# Changing a nanobody against an acylphosphatase

The target is an acylphosphatase from Verrucomicrobiota.

Target sequence: MTAKNVLYSGRVQGVGFRYSTKRIASGFDVTGWIKNLPDGRVELLAQALEADELEAFLEDIQQSSLSSHIRQREVNAIAAQPNLRGFSILRD

Starting nanobody (VHH), numbered sequentially like the target: QVQLQESGGGSVQAGGSLRLSCVASGSISNINAFDWYRQAPGKQRELVAGILKDGDTVYGDFVKGRFTISRDNAKNTVYLQMDSLKPEDTAVYYCAAILYEYRGSHTTYWGHGTQVTVSS

All structures and outcomes described here are computed predictions, and none has been measured.

Round 1. Gly50→Ala in the binder's CDR2 is predicted to be strongly unfavorable for binding. In the parent, meaning the best design so far, Gly50 just grazes the target's Tyr19. With alanine, the complex can no longer be modelled reliably. Glycine has no side chain, so even one added methyl group may crowd the tyrosine or strain the binder's backbone. The starting design remains the parent.

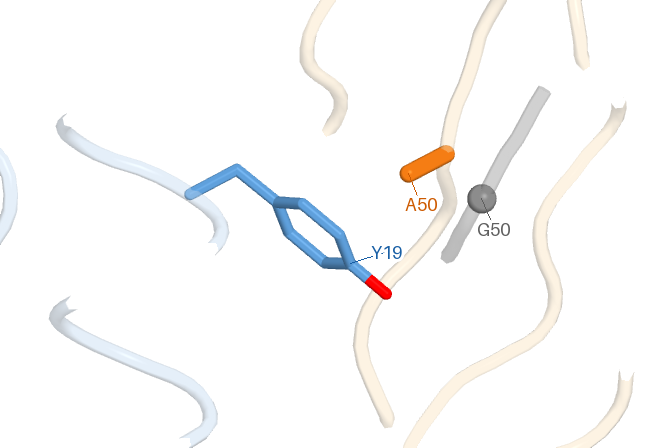
Gly50→Ala beside the target's Tyr19, with the old side chain in gray, the new one in orange and target residues in blue. These views use one predicted model apiece and draw its polar contacts as dashes; only those that persist from model to model count as bonds in the text.

Round 2. The Lys53→Arg change in CDR2 is predicted to be neutral for binding. Neither side chain makes a lasting contact with the target. The swap preserves a positive charge at a position with no partner across the interface, which probably explains why it matters so little. Lys53 stays.

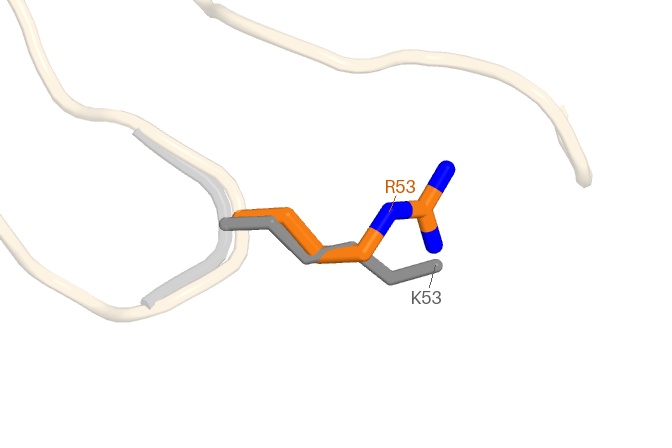
Lys53→Arg, with no target residue near enough to draw.

Round 3. Ile98→Glu in CDR3 may leave the binder about as potent as the parent, according to the prediction. Isoleucine only brushes the target's Arg23, whereas glutamate forms a salt bridge with it. Meanwhile, the binder's Asp35 loses its hydrogen bond to the target's Tyr19. The gain and loss may cancel, so a new charge pair has to be judged along with its effect on neighboring residues. The change is dropped.

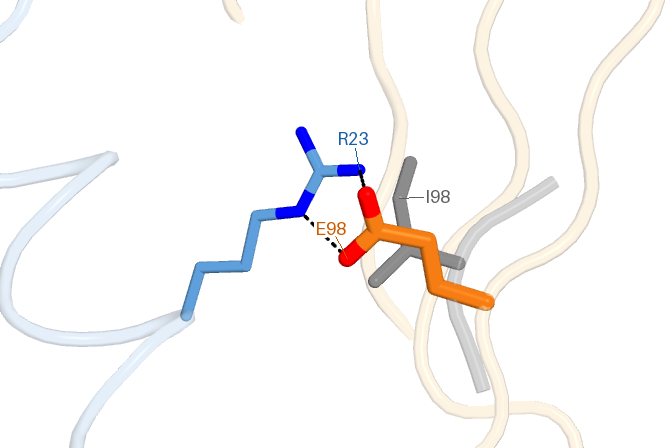
Ile98→Glu and the target's Arg23.

Round 4. Asn32→Ala in CDR1 is expected to make the binder hold the target more tightly. Asparagine hydrogen-bonds to the target's Ser26, while alanine makes only glancing contact with it, so the contacts alone do not explain the improvement. One possibility is that the hydrogen bond does not repay the cost of stripping water from a polar side chain. The Ala32 design becomes the parent.

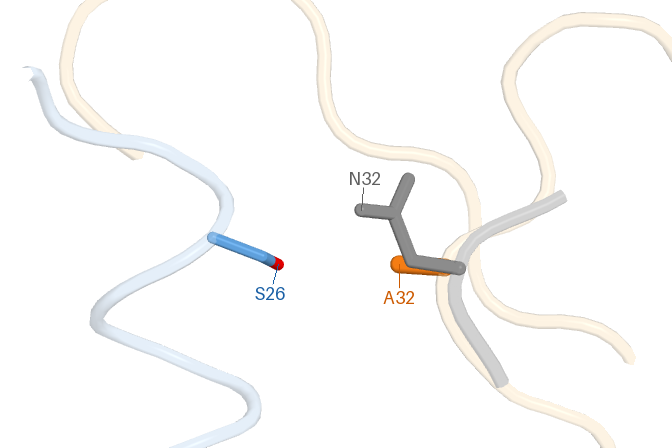
Asn32→Ala next to the target's Ser26.

Round 5. Ala32→Ser, at the same CDR1 position, is predicted to be unfavorable. Like alanine, serine skims the target's Ser26, and its hydroxyl gains no hydrogen bond to the target. Both asparagine and serine fare worse than alanine, which suggests that this spot suits a small, nonpolar side chain. Ala32 is retained.

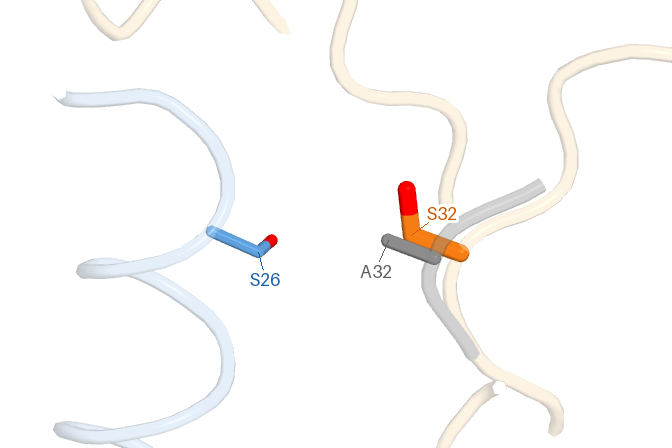
Ala32→Ser next to the target's Ser26.

Round 6. The Asp35→Pro change at the end of CDR1 badly hurts predicted binding. In the parent, aspartate hydrogen-bonds to the target's Tyr19 and forms a salt bridge with its Arg23. The proline variant yields no trustworthy placement on the target. Proline can supply neither interaction, and its ring may also distort the binder's backbone. The parent keeps Asp35.

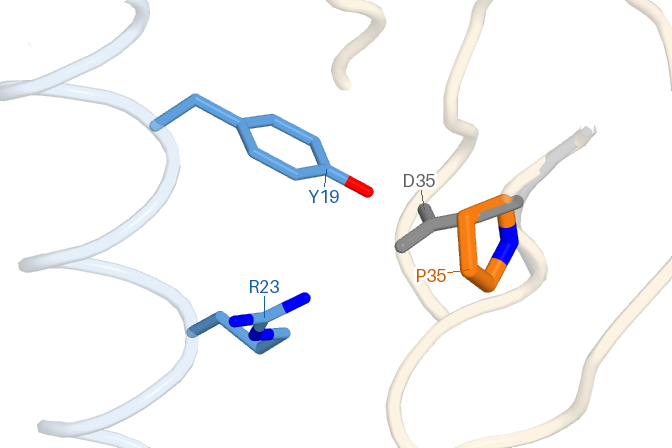
Asp35→Pro, laid onto the parent's pose, with the target's Tyr19 and Arg23.

Round 7. Ile98→Val in CDR3 gives a binder modelled to be about as potent as the parent. Isoleucine now rests against the target's Arg23, and valine, one carbon smaller, has no persistent contact with the target. Since this loss costs nothing evident, the contact probably contributes little. Ile98 remains.

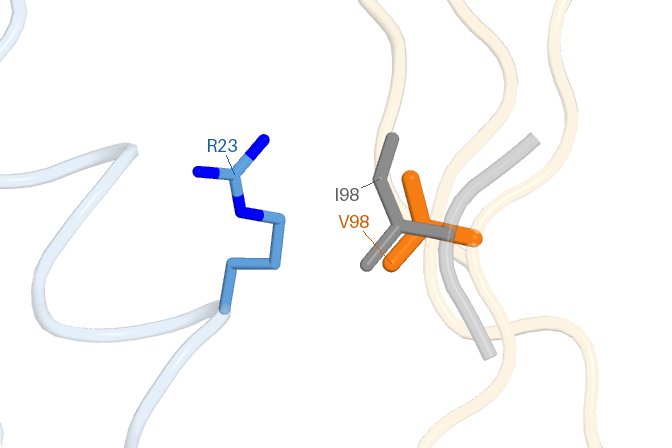
Ile98→Val near the target's Arg23.

Round 8. Ala33→Ser in CDR1 probably tightens binding, by the prediction. Alanine lies against the target's Arg23, and serine keeps that contact while adding a hydrogen bond to the same arginine. Arginine's guanidinium group is rich in hydrogen-bond donors, and a hydroxyl can likely accept from it with little added bulk. The same substitution that falls short at position 32 finds a partner here. Ser33 joins Ala32 in the new parent.

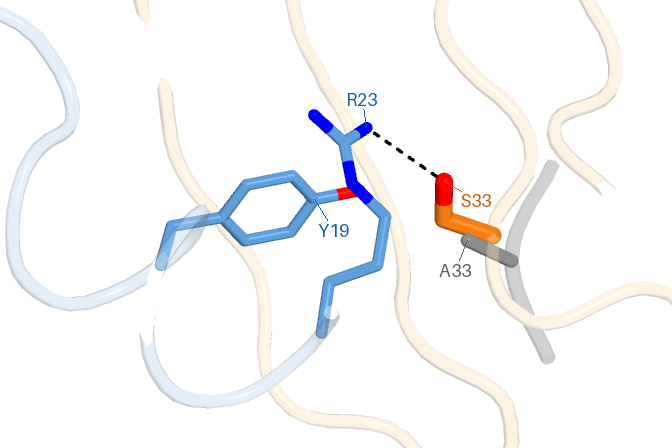
Ala33→Ser with the target's Tyr19 and Arg23.

Round 9. For His106→Glu in CDR3, the predicted effect on binding is favorable. Histidine has no stable contact with the target, while glutamate forms a salt bridge with the target's Arg23. Nearby, the binder's Tyr102 comes to lie against the target's Phe28 and Glu53 and hydrogen-bonds to that glutamate. This suggests that the loop settles differently once histidine is replaced, so the benefit need not come from the salt bridge itself. Glu106 is carried forward.

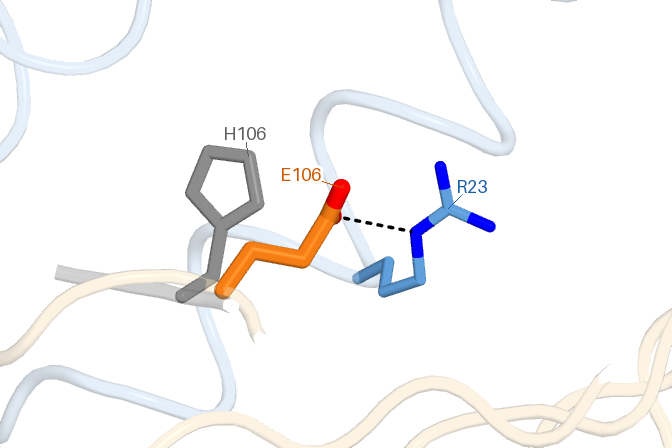
His106→Glu and the target's Arg23.

Round 10. The Ser105→Gly change in CDR3 is computed to make no real difference to binding. Neither residue engages the target consistently. Glycine allows a loop more freedom, but that freedom and the loss of the hydroxyl both seem unimportant here. The parent keeps Ser105.

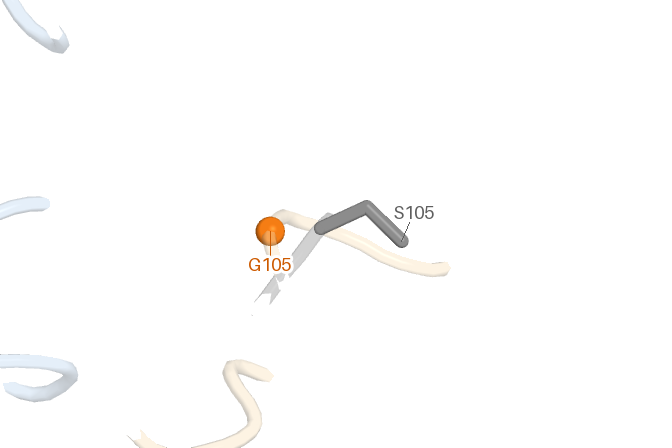
Ser105→Gly, with no target residue within drawing range.

Round 11. Ile98→Tyr in CDR3 is expected to leave the binder roughly as potent as the parent. Tyrosine leans on the target's Arg23, as isoleucine does. The binder's Ser33 picks up close contact with that arginine, while its Tyr102 loses contact with the target's Phe28. The larger ring appears to fit, but it reshuffles contacts without a net gain and is not adopted.

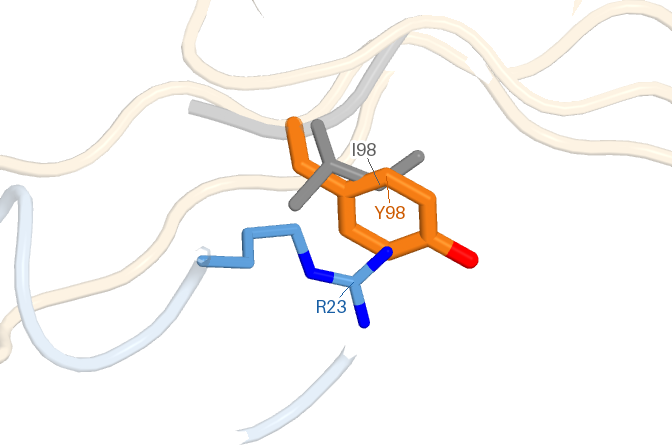
Ile98→Tyr against the target's Arg23.

Round 12. Ile98→Val, now in the parent carrying Ser33 and Glu106, is predicted to leave the binder holding the target about as tightly. This time valine preserves isoleucine's contact with the target's Arg23. Acidic, aromatic and smaller aliphatic replacements have all come out level with isoleucine, so this CDR3 position appears tolerant. Ile98 stays in place.

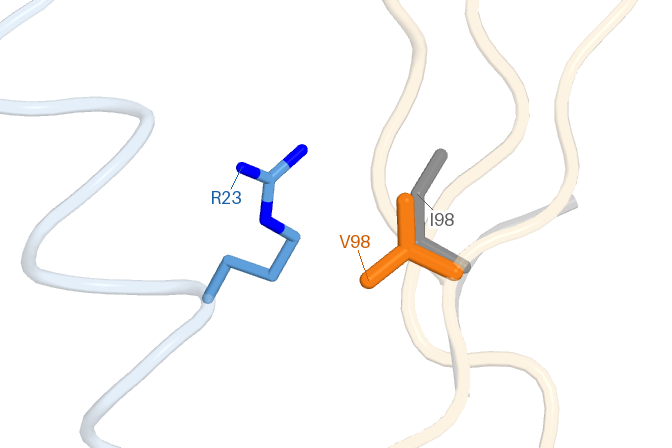
Ile98→Val in the updated parent, with the target's Arg23.

Round 13. Glu106→Met in CDR3 has no appreciable effect on predicted binding. The salt bridge to the target's Arg23 disappears, and methionine finds no lasting contact. The binder's Tyr102 stops resting against the target's Glu53, and the binder's Arg103 loses both a backbone hydrogen bond to the target's Gly27 and a salt bridge to the target's Asp52. The contacts do not explain why these losses cost so little. Still, the result argues that a negative charge is optional here and that the gain in round 9 may owe something to removing histidine. Glu106 is kept.

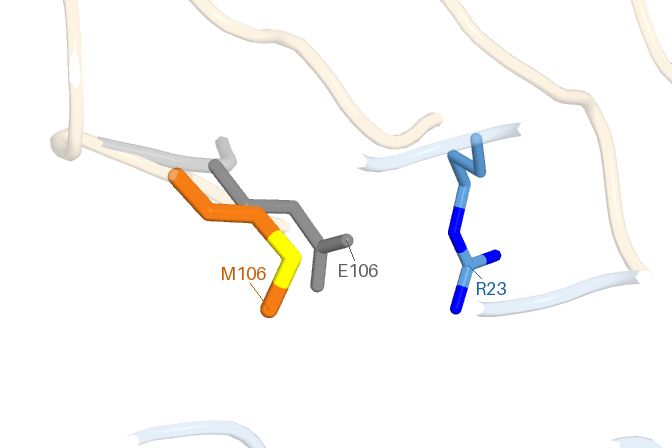
Glu106→Met near the target's Arg23.

Round 14. The Ser33→Gln change in CDR1 is predicted to hurt binding severely. Serine hydrogen-bonds to the target's Arg23, but with glutamine no dependable model of the complex emerges. Glutamine can also form hydrogen bonds, so size is the likelier problem. Alanine and serine both fit, whereas a longer side chain may collide with the target. Ser33 stays.

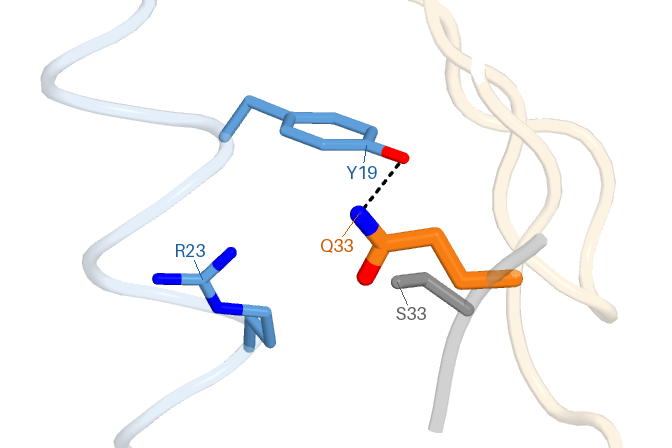
Ser33→Gln with the target's Tyr19 and Arg23.

Round 15. Asp35→Tyr in CDR1 may render the binder far less potent than the parent, as modelled. Aspartate links the target's Tyr19 and Arg23 through a hydrogen bond and a salt bridge, and with tyrosine the binder's position on the target becomes uncertain. Tyrosine removes the charge and adds a bulky ring. Proline fares similarly, so the shared cause is plausibly the loss of a compact carboxylate that reaches both partners. Asp35 is retained.

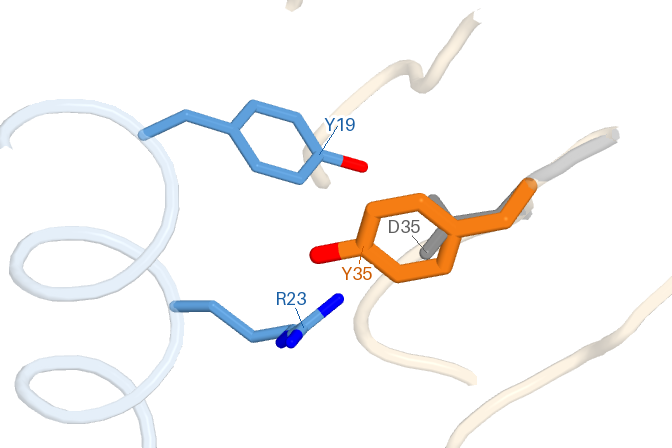
Asp35→Tyr, overlaid on the parent's pose, with the target's Tyr19 and Arg23.

Round 16. Tyr100→Met in CDR3 is predicted to leave the binder gripping the target more tightly. Tyrosine lies against the target's Arg23 and Ile24, whereas methionine sits against Ile24 and Gly27. Elsewhere, the binder's Asp56 loses contact with the target's Ile89. A flexible, nonpolar side chain may follow the helix surface better than a rigid ring, especially where the target's glycine leaves room. Met100 is adopted.

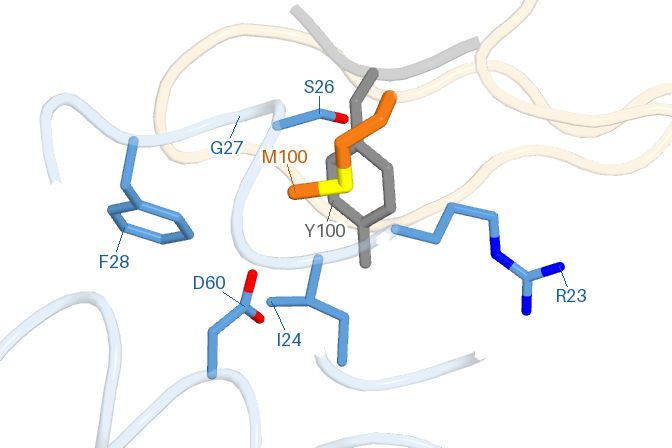
Tyr100→Met among the target's Arg23, Ile24, Ser26, Gly27, Phe28 and Asp60.

The best design overall combines Asn32→Ala, Ala33→Ser, His106→Glu and Tyr100→Met. It is predicted to bind far better than the starting nanobody, and its interface is modelled with confidence.

Final sequence: QVQLQESGGGSVQAGGSLRLSCVASGSISNIASFDWYRQAPGKQRELVAGILKDGDTVYGDFVKGRFTISRDNAKNTVYLQMDSLKPEDTAVYYCAAILMEYRGSETTYWGHGTQVTVSS

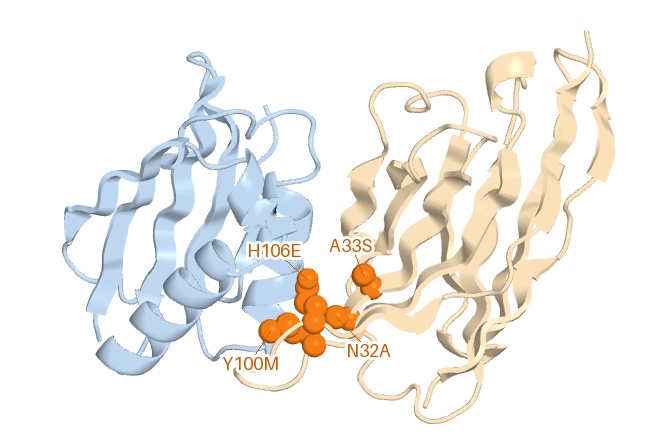
The whole final complex, with the target in pale blue, the binder in pale orange and the side chains that differ from the start as orange spheres.

The predictions favor a binder built around the target helix that runs through Tyr19, Lys22, Arg23, Ile24 and Gly27. Arg23 is the hub. On the binder, it is best met by an aspartate at position 35, which also bonds to the target's Tyr19, and a small hydrogen-bonding serine at 33. A small, nonpolar alanine is preferred at binder position 32, and a flexible methionine at 100 covers the target's Ile24 and Gly27. Glutamate at binder position 106 is favored over histidine, though methionine does about as well.

Other contacts in the final model come from residues that are never varied, so their individual worth is untested. The binder's Asp54 and Asp56 pair with the target's Lys22, while the binder's Leu52, Val58 and Ile51 backbone engage the target's Tyr19. In CDR3, Tyr102 and Arg103 lie against the target's Phe28 and Glu53, with Arg103 also forming salt bridges to the target's Asp52 and Glu53 and a backbone hydrogen bond to its Gly27.

Binder positions 53, 98 and 105 tolerate the changes tried but gain nothing from them. The predictions argue against polar side chains at 32 and, far more strongly, against enlarging Gly50, placing a long side chain at 33 or giving up Asp35.